The target is 8-oxo-dGTP diphosphatase from Nocardia.

Target sequence: MAREGTQILMINAHDEVLMYLRDDFPHIPYPNMWAIPGGMLEAGETPHDCVIREIKEEMDIALDPNRVVHAMTHERDFGIEHSYATRIELDIEAITLTEGQRLKWFTRDEAAATRLAYADNQVIEEFFEESRHLAELGEA

Starting nanobody, numbered sequentially along the chain: EVQLVESGGGLVQPGRSLTLSCAASGFTVTMFYMGWYRQAPGKQRELVAAIQDGLTNYADSVKGRFTISRDNAKNSIYLQMNSLRPEDTALYYCAAIDEFEPESYWGQGTQVTVSS

Predicted complex (target, then binder):
């Protein structure tokens, strides 16, 4: 059975994307690489509910469901990946992660210059290529 | 039964090339983060190269010299190792990594020895 996962582009007023640095354990996928926050669906869960739950669990942030907008869905070799986006301002120095090493705001150019985990380079570039994605988010 | 069987190791002189092969059975290689790891005597096992969803990742020490590839029809991954150095000497393992059910599958390993 194909797996279903979610991730969310949390975008600040400067159009920077929040990335987390994955733990540097040799036996996990993409160790010590920057990734878009997210997680896998639980049984009976919608992708929208999943991404909100994962951010609450990982970062203790309660996203406003009305501001979490679906952006893209991709079929991957390992399953289905749903990418969401939201406009949000966060004091990342005040956030305690439950997994991963730290958070950082990336510009589009920084993301393009960095080898990201999974297909995250493609996801970020596709998001910014179409002006409708930012337009749908509105103001924070 | 899940199996990963490595082959292609051996003794070679510095500067030469080897190709490692890993044949998988009991699962489909496309469903996992597939990787080559190595362990030299007295050292921890380290990632050499990995592939998932057509995307590759390499340890800095092997970038430009090693190439990982996947053949879905043969349910196999490969490691092309060029410009081999004595520090590449290690037991090389094939692995299938699953983050969400953290059960990794590992092969028995194939020895690569680079010596003049």
């Amino acid at each position: 059975m194909a797996r279903e996962g979610t991730q969310i582009l949390m975008i600040n007023a400067h159009d920077e994307v929040l990335m987390y640095l994955r733990d540097d354990f040799p036996h996990i996928p993409y160790p010590n690489m920057w990734a878009i926050p997210g997680g896998m669906l639980e049984a009976g869960e919608t992708p929208h509910d999943c991404v909100i739950r994962e951010i609450k669990e990982e970062m203790d942030i309660a996203l406003d469901p009305n501001r979490v907008v679906h952006a893209m869905t991709h079929e991957r070799d390992f399953g289905i990946e749903h990418s969401y986006a939201t406009r949000i301002e966060l004091d990342i120095e005040a956030i305690t992660l439950t997994e991963g090493q730290r958070l950082k705001w990336f510009t589009r150019d920084e993301a393009a210059a960095t080898r990201l985990a999974y297909a995250d380079n493609q996801v970020i570039e596709e998001f910014f290529e179409e002006s409708r994605h930012l337009a749908e988010l509105g103001e924070a | 039964e899940v199996q990963l069987v490595e082959s292609g190791g051996g003794l070679v002189q510095p500067g030469r090339s080897l190709t490692l092969s890993c044949a998988a059975s009991g699962f489909t290689v496309t469903m996992f983060y597939m990787g080559w790891y190595r362990q030299a005597p007295g050292k921890q096992r380290e990632l050499v190269a990995a592939i998932q969803d057509g995307l590759t990742n390499y340890a800095d020490s092997v970038k430009g010299r090693f190439t990982i590839s996947r053949d879905n029809a043969k349910n196999s991954i490969y490691l092309q190792m060029n410009s081999l150095r004595p520090e590449d000497t290690a037991l090389y393992y094939c692995a299938a990594i699953d983050e969400f059910e953290p059960e990794s599958y590992w092969g028995q390993g194939t020895q690569v020895t680079v010596s003049s």

Every structure and binding outcome here comes from computation rather than experiment.

Introduced into the starting design, our first reference, I97A produces a predicted loss in binding. I97, in CDR3, rests against the target's I28 and P29, and with alanine there the binder cannot be placed reliably. A methyl group is presumably too short to cover this nonpolar stretch of loop, and isoleucine stays.

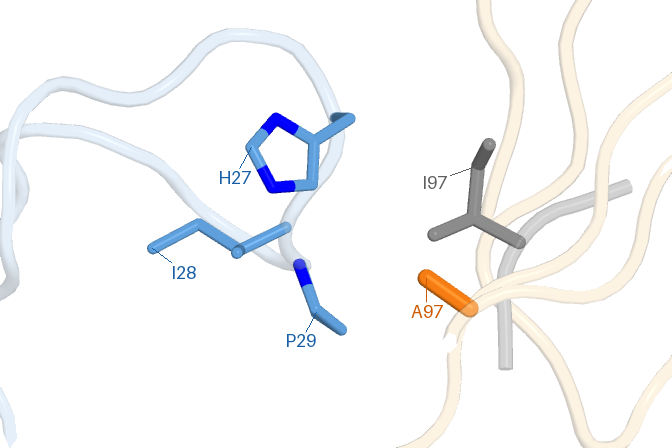
I97A beside target H27, I28 and P29, with the old side chain in gray, the new one in orange and target residues in blue. The close-ups each come from a single predicted structure, whose polar contacts are dashed; the text counts only contacts that most of the models share.

The takeaway for N57H is that predicted binding improves. Asparagine at this CDR2 position only grazes the target's M33, whereas histidine settles against the target's Y30. Its flat ring probably offers the tyrosine a broader packing surface than the small amide can. The N57H variant becomes the reference.

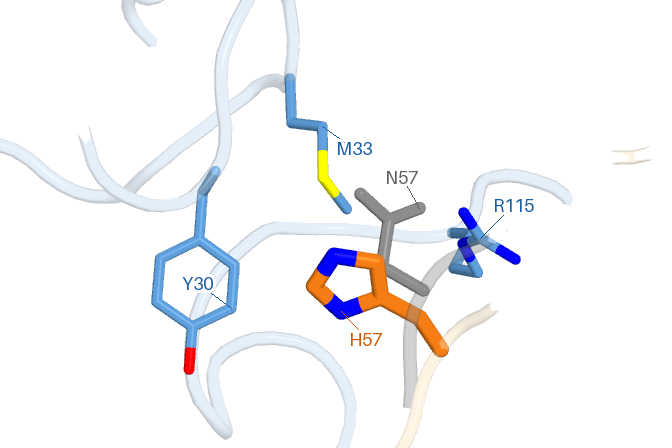
N57H with target Y30, M33 and R115.

The D53Q variant is predicted to be a far weaker binder than the reference. D53, in CDR2, lies against the target's R76, forms a salt bridge with it and hydrogen-bonds to the backbone of target D77, whose like charge is close by. Glutamine would relieve that repulsion, but it yields no dependable model of the complex. The salt bridge and the short side chain's fit seem to outweigh the repulsion, and D53 is kept.

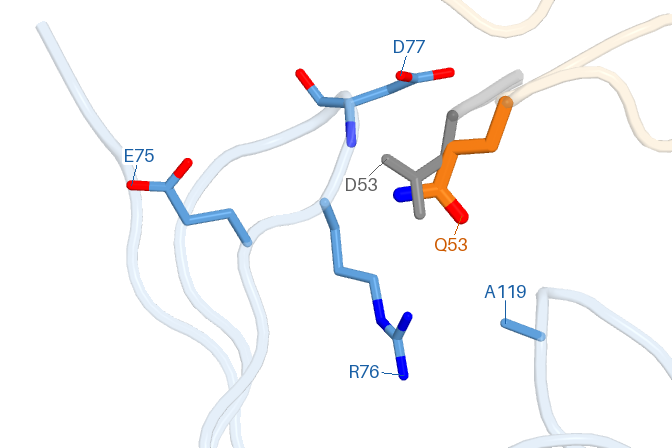
D53Q with target E75, R76, D77 and A119.

As for M31W with E99Y, the pair is modelled to bind much more loosely. In the reference, M31 in CDR1 contacts target R3 and F78. E99 in CDR3 forms a salt bridge with target R22, leans on target P29 and hydrogen-bonds to target Y118. The variant has no well-defined binding mode. Losing the carboxylate and crowding in large rings are both plausible causes, which this trial cannot separate. Neither substitution is kept.

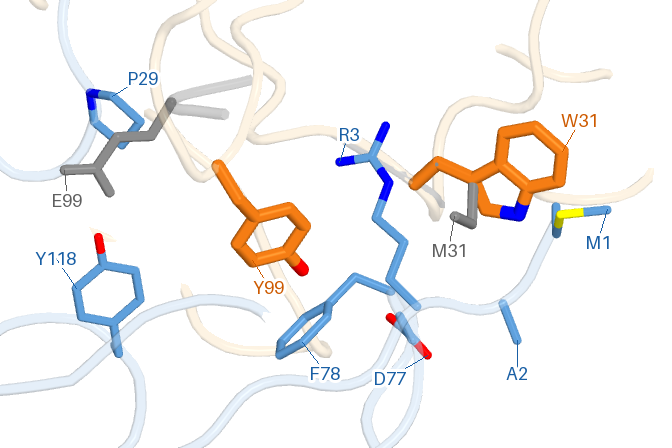
M31W and E99Y laid onto the reference's pose, near target R3, P29, F78 and Y118.

Next comes T30S with M31I, which is expected to bind more loosely than the reference. Both sit in CDR1. Threonine rests on the target's D77, which serine, lacking the methyl group, hardly reaches. Isoleucine keeps methionine's contact with target F78 but loses the one with target R3. Thinner packing at either position could account for the loss, and the pair is dropped.

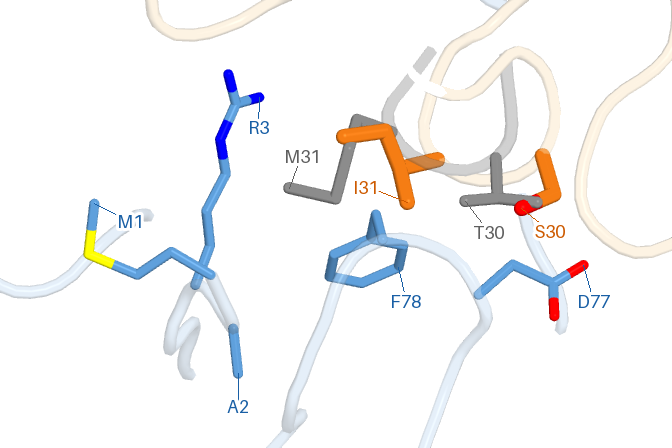
T30S and M31I near target R3, D77 and F78.

Introduced into the reference, E103K produces a gain in predicted binding. Neither glutamate nor lysine at this CDR3 position makes a lasting contact with the target, so the effect looks indirect. Elsewhere, the binder's L47, H57 and F100 pick up contacts with the target's P31, M33 and R3, respectively, while binder M31 loses target F78. Reversing a charge in this acidic loop may change how the binder sits, though the contacts do not establish that. E103K is carried forward.

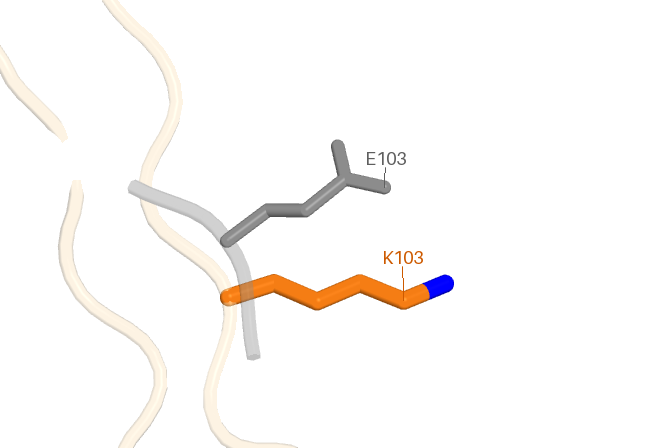
E103K, with no target residue close enough to be drawn.

For M31I with P102G, the upshot is that computed binding improves. Methionine lies against target R3, whereas isoleucine only brushes target R3 and F78. Position 102, in CDR3, has no persistent contact before or after, so the contacts do not explain the gain. Glycine may let the loop relax where proline constrains it, but neither substitution is tested alone, and M31I has now appeared in both a losing and a winning pair. Both join the reference.

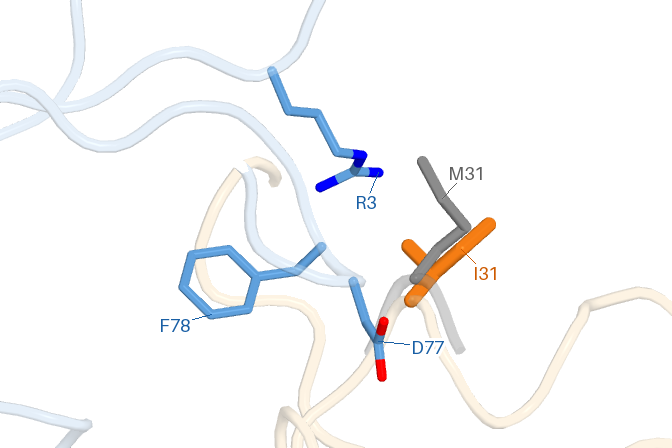
M31I with target R3, D77 and F78.

The Y33W variant is a far weaker binder than the reference in the prediction. Y33, in CDR1, lies against the target's P29 and Y30 and hydrogen-bonds to the backbone of that Y30. Tryptophan keeps the packing and even extends it to target P31, but the hydrogen bond is gone. Extra aromatic surface apparently cannot replace a well-placed hydroxyl, so tyrosine stays.

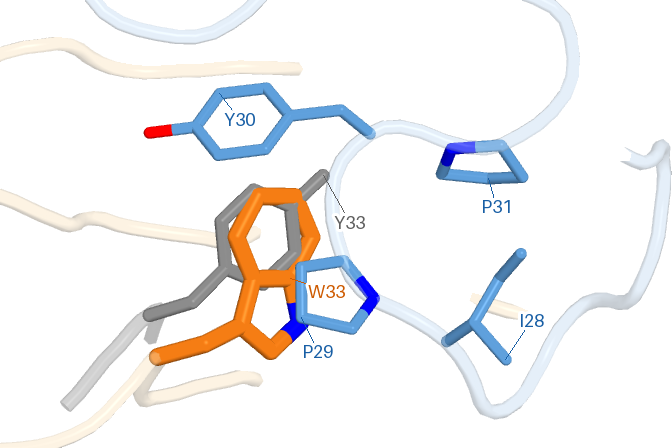
Y33W with target I28, P29, Y30 and P31.

With H57Y and F100N together, the nanobody is predicted to bind much more loosely. H57 nestles among target Y30, M33 and R115, while F100 in CDR3 covers target R3 and M40. The variant cannot be positioned with any certainty. Tyrosine may be too long for the histidine's site, or the small, polar asparagine may forfeit the phenyl ring's packing. The reference is unchanged.

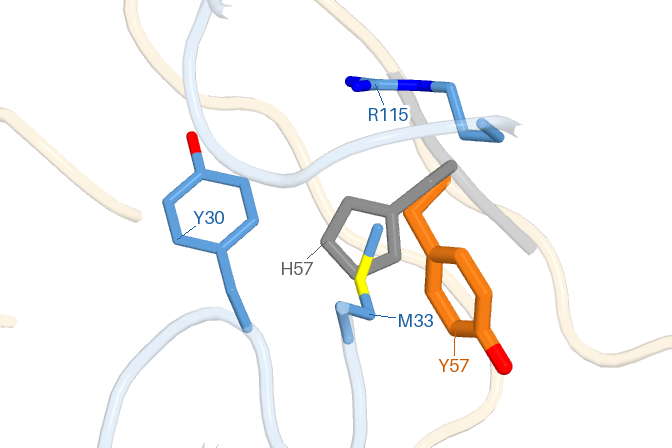
H57Y laid onto the reference's pose, with target Y30, M33 and R115.

T30N comes out about level with the reference in predicted binding. In this background, T30 only skims the target's D77 and F78, and asparagine keeps a similarly light touch on D77. Exchanging small polar residues at the rim of the interface seems to cost little and offer little. Threonine is retained.

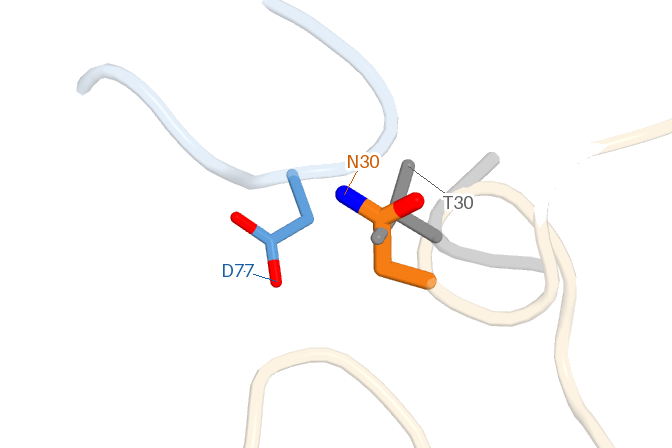
T30N beside target D77.

Placed in the reference, Y33H produces a large loss in modelled binding. Histidine still meets target P29 and Y30 but lacks tyrosine's hydrogen bond to the target backbone. The binder's Q52 and I97 also lose their packing against target Y30 and H27, respectively, and a new hydrogen bond from framework Y37 to the backbone of target I28 does not compensate. A larger ring and a smaller one both lose the same bond and fare badly, which points to the reach of tyrosine's hydroxyl. Y33 remains.

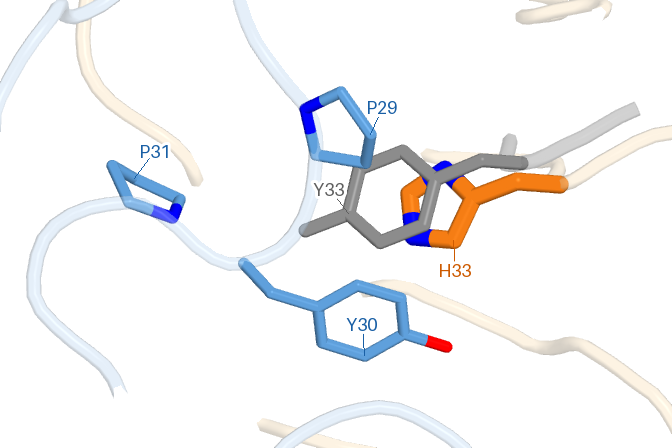
Y33H with target P29, Y30 and P31.

The takeaway for L55K with I97V is that predicted binding deteriorates sharply. L55, in CDR2, sits on target A119, and I97 spans target H27, I28 and P29. No trustworthy arrangement emerges for the variant. Lysine brings a charge to a nonpolar contact, and valine shortens a side chain already sensitive to trimming in I97A. Either or both could be responsible, and neither is kept.

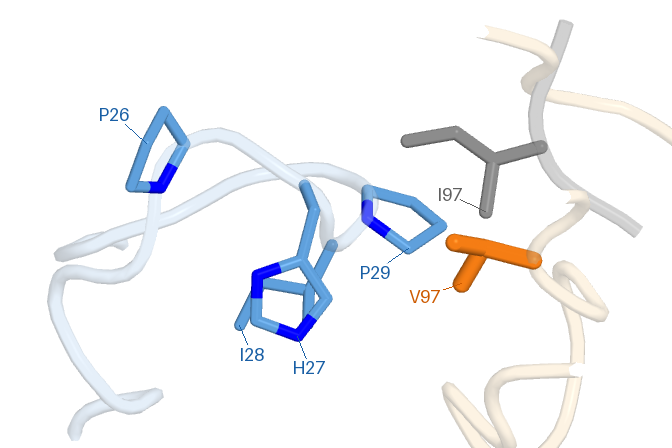
I97V with target P26, H27, I28 and P29.

The L55Q variant is computed to be a far weaker binder than the reference. Glutamine gives up leucine's contact with target A119 and only grazes target R115 and Y118. The target's H27 also changes partners, leaving the binder's I97 for its R45 and W106. This suggests that the nanobody shifts when it loses a hydrophobic foothold, and leucine stays.

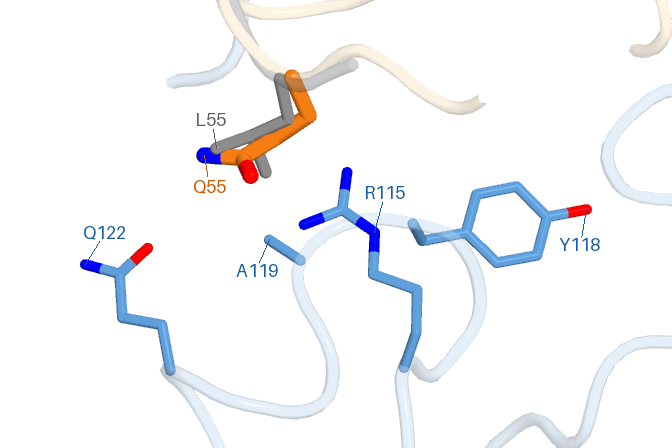
L55Q with target R115, Y118, A119 and Q122.

As for Q52M with H57I, this CDR2 pair is predicted to bind much more loosely. Methionine preserves glutamine's packing against target Y30 and F78 but loses its hydrogen bond to Y30. Isoleucine also touches that tyrosine, without histidine's reach to target M33 and R115. Elsewhere, binder L55 gains target Y118 and binder L47 loses target P31. Nonpolar contact alone seems insufficient around this tyrosine, although the cost cannot be assigned to either substitution. Both are dropped.

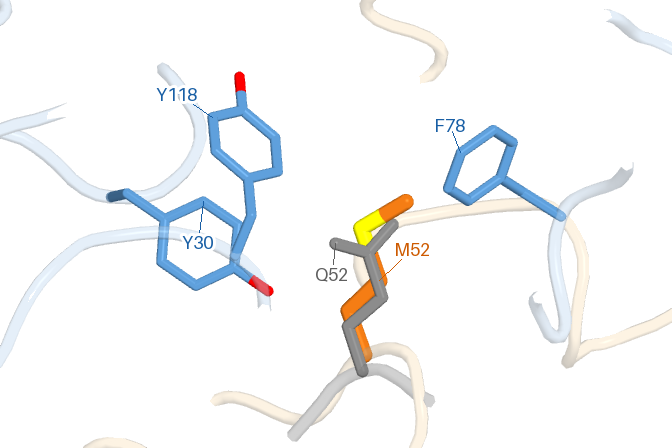
Q52M with target Y30, F78 and Y118.

T30R with G54T is expected to bind far more loosely than the reference. T30 lightly touches target D77 and F78, and G54 in CDR2 just reaches the same D77. Although arginine might seem a natural partner for that aspartate, the variant finds no convincing placement. Arginine may be too bulky, or threonine may disturb a turn that needs glycine's small size and flexibility. The reference stands.

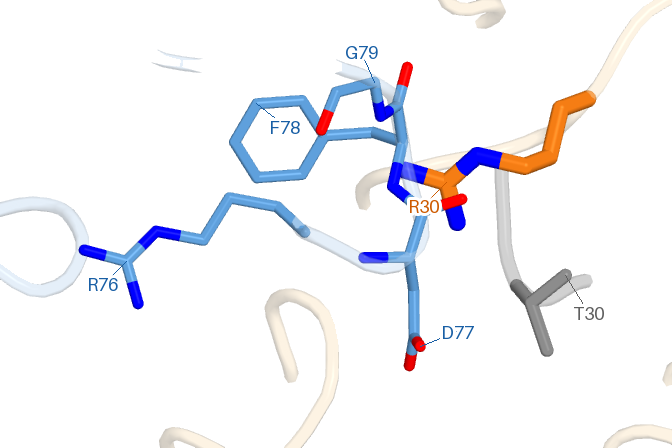
T30R laid onto the reference's pose, with target R76, D77, F78 and G79.

Introduced into the reference, L55N produces a loss in predicted binding. Asparagine trades leucine's packing against target A119 for a hydrogen bond to the backbone of target Y118, and binder I97 again loses target H27. The new bond may be why asparagine costs less than glutamine, but neither amide makes up for the nonpolar contact. L55 is kept.

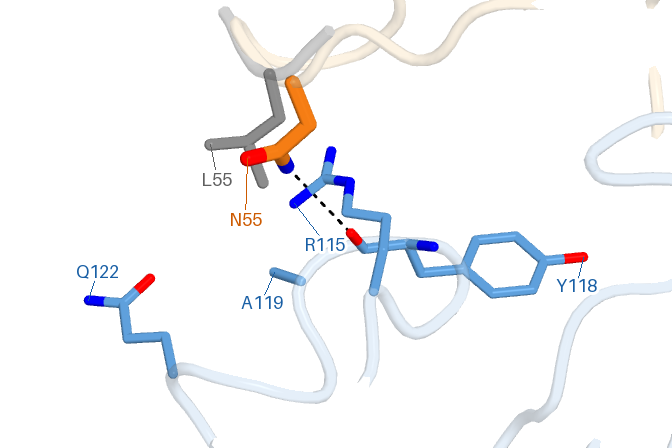
L55N with target R115, Y118, A119 and Q122.

The best design overall carries M31I, N57H, P102G and E103K. It is predicted to bind far better than the starting nanobody, and its interface is modelled with confidence.

Final sequence: EVQLVESGGGLVQPGRSLTLSCAASGFTVTIFYMGWYRQAPGKQRELVAAIQDGLTHYADSVKGRFTISRDNAKNSIYLQMNSLRPEDTALYYCAAIDEFEGKSYWGQGTQVTVSS

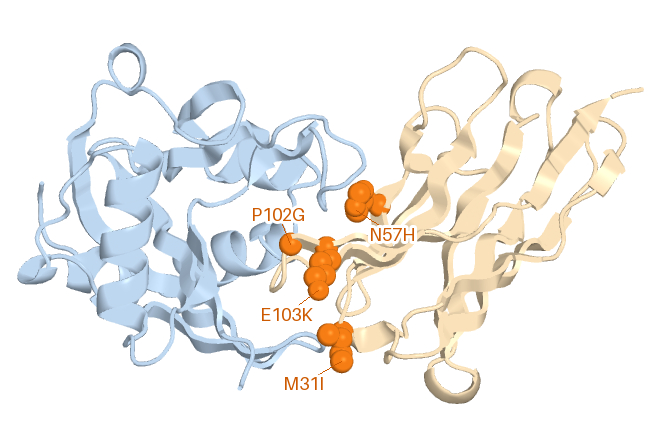
The whole final complex, with the target in pale blue, the binder in pale orange and the side chains that differ from the start as orange spheres.

The predictions favor a binder that grips the target's loop from H27 to P31 with both close packing and well-placed hydrogen bonds. On the binder, that means tyrosine at 33 to reach the loop's backbone, a full-sized isoleucine at 97, and histidine at 57 to lie among target Y30, M33 and R115. Binder Q52 adds a hydrogen bond to target Y30, and framework L47 covers target P31. Beyond that loop, the favored design sets leucine at 55 against target A119 and phenylalanine at 100 against target R3 and M40.

Around this packing, the models favor complementary charges: the binder's D53, D98 and E99 pair with the target's R76, R3 and R22, respectively, and binder R70 pairs with target D77. Single substitutions support the choices at binder positions 33, 53, 55, 57 and 97. The case for 52, 99 and 100 rests on paired substitutions, and that for 47, 70 and 98 on contacts alone.

The changes to avoid, by these predictions, are tryptophan or histidine at 33, polar residues at 55, truncation at 97 and removal of the acid at 53. There is more room at the binder's margins, where position 30 tolerates asparagine, glycine at 102 is part of a favorable pair, and lysine is preferred to glutamate at 103 without any steady contact with the target.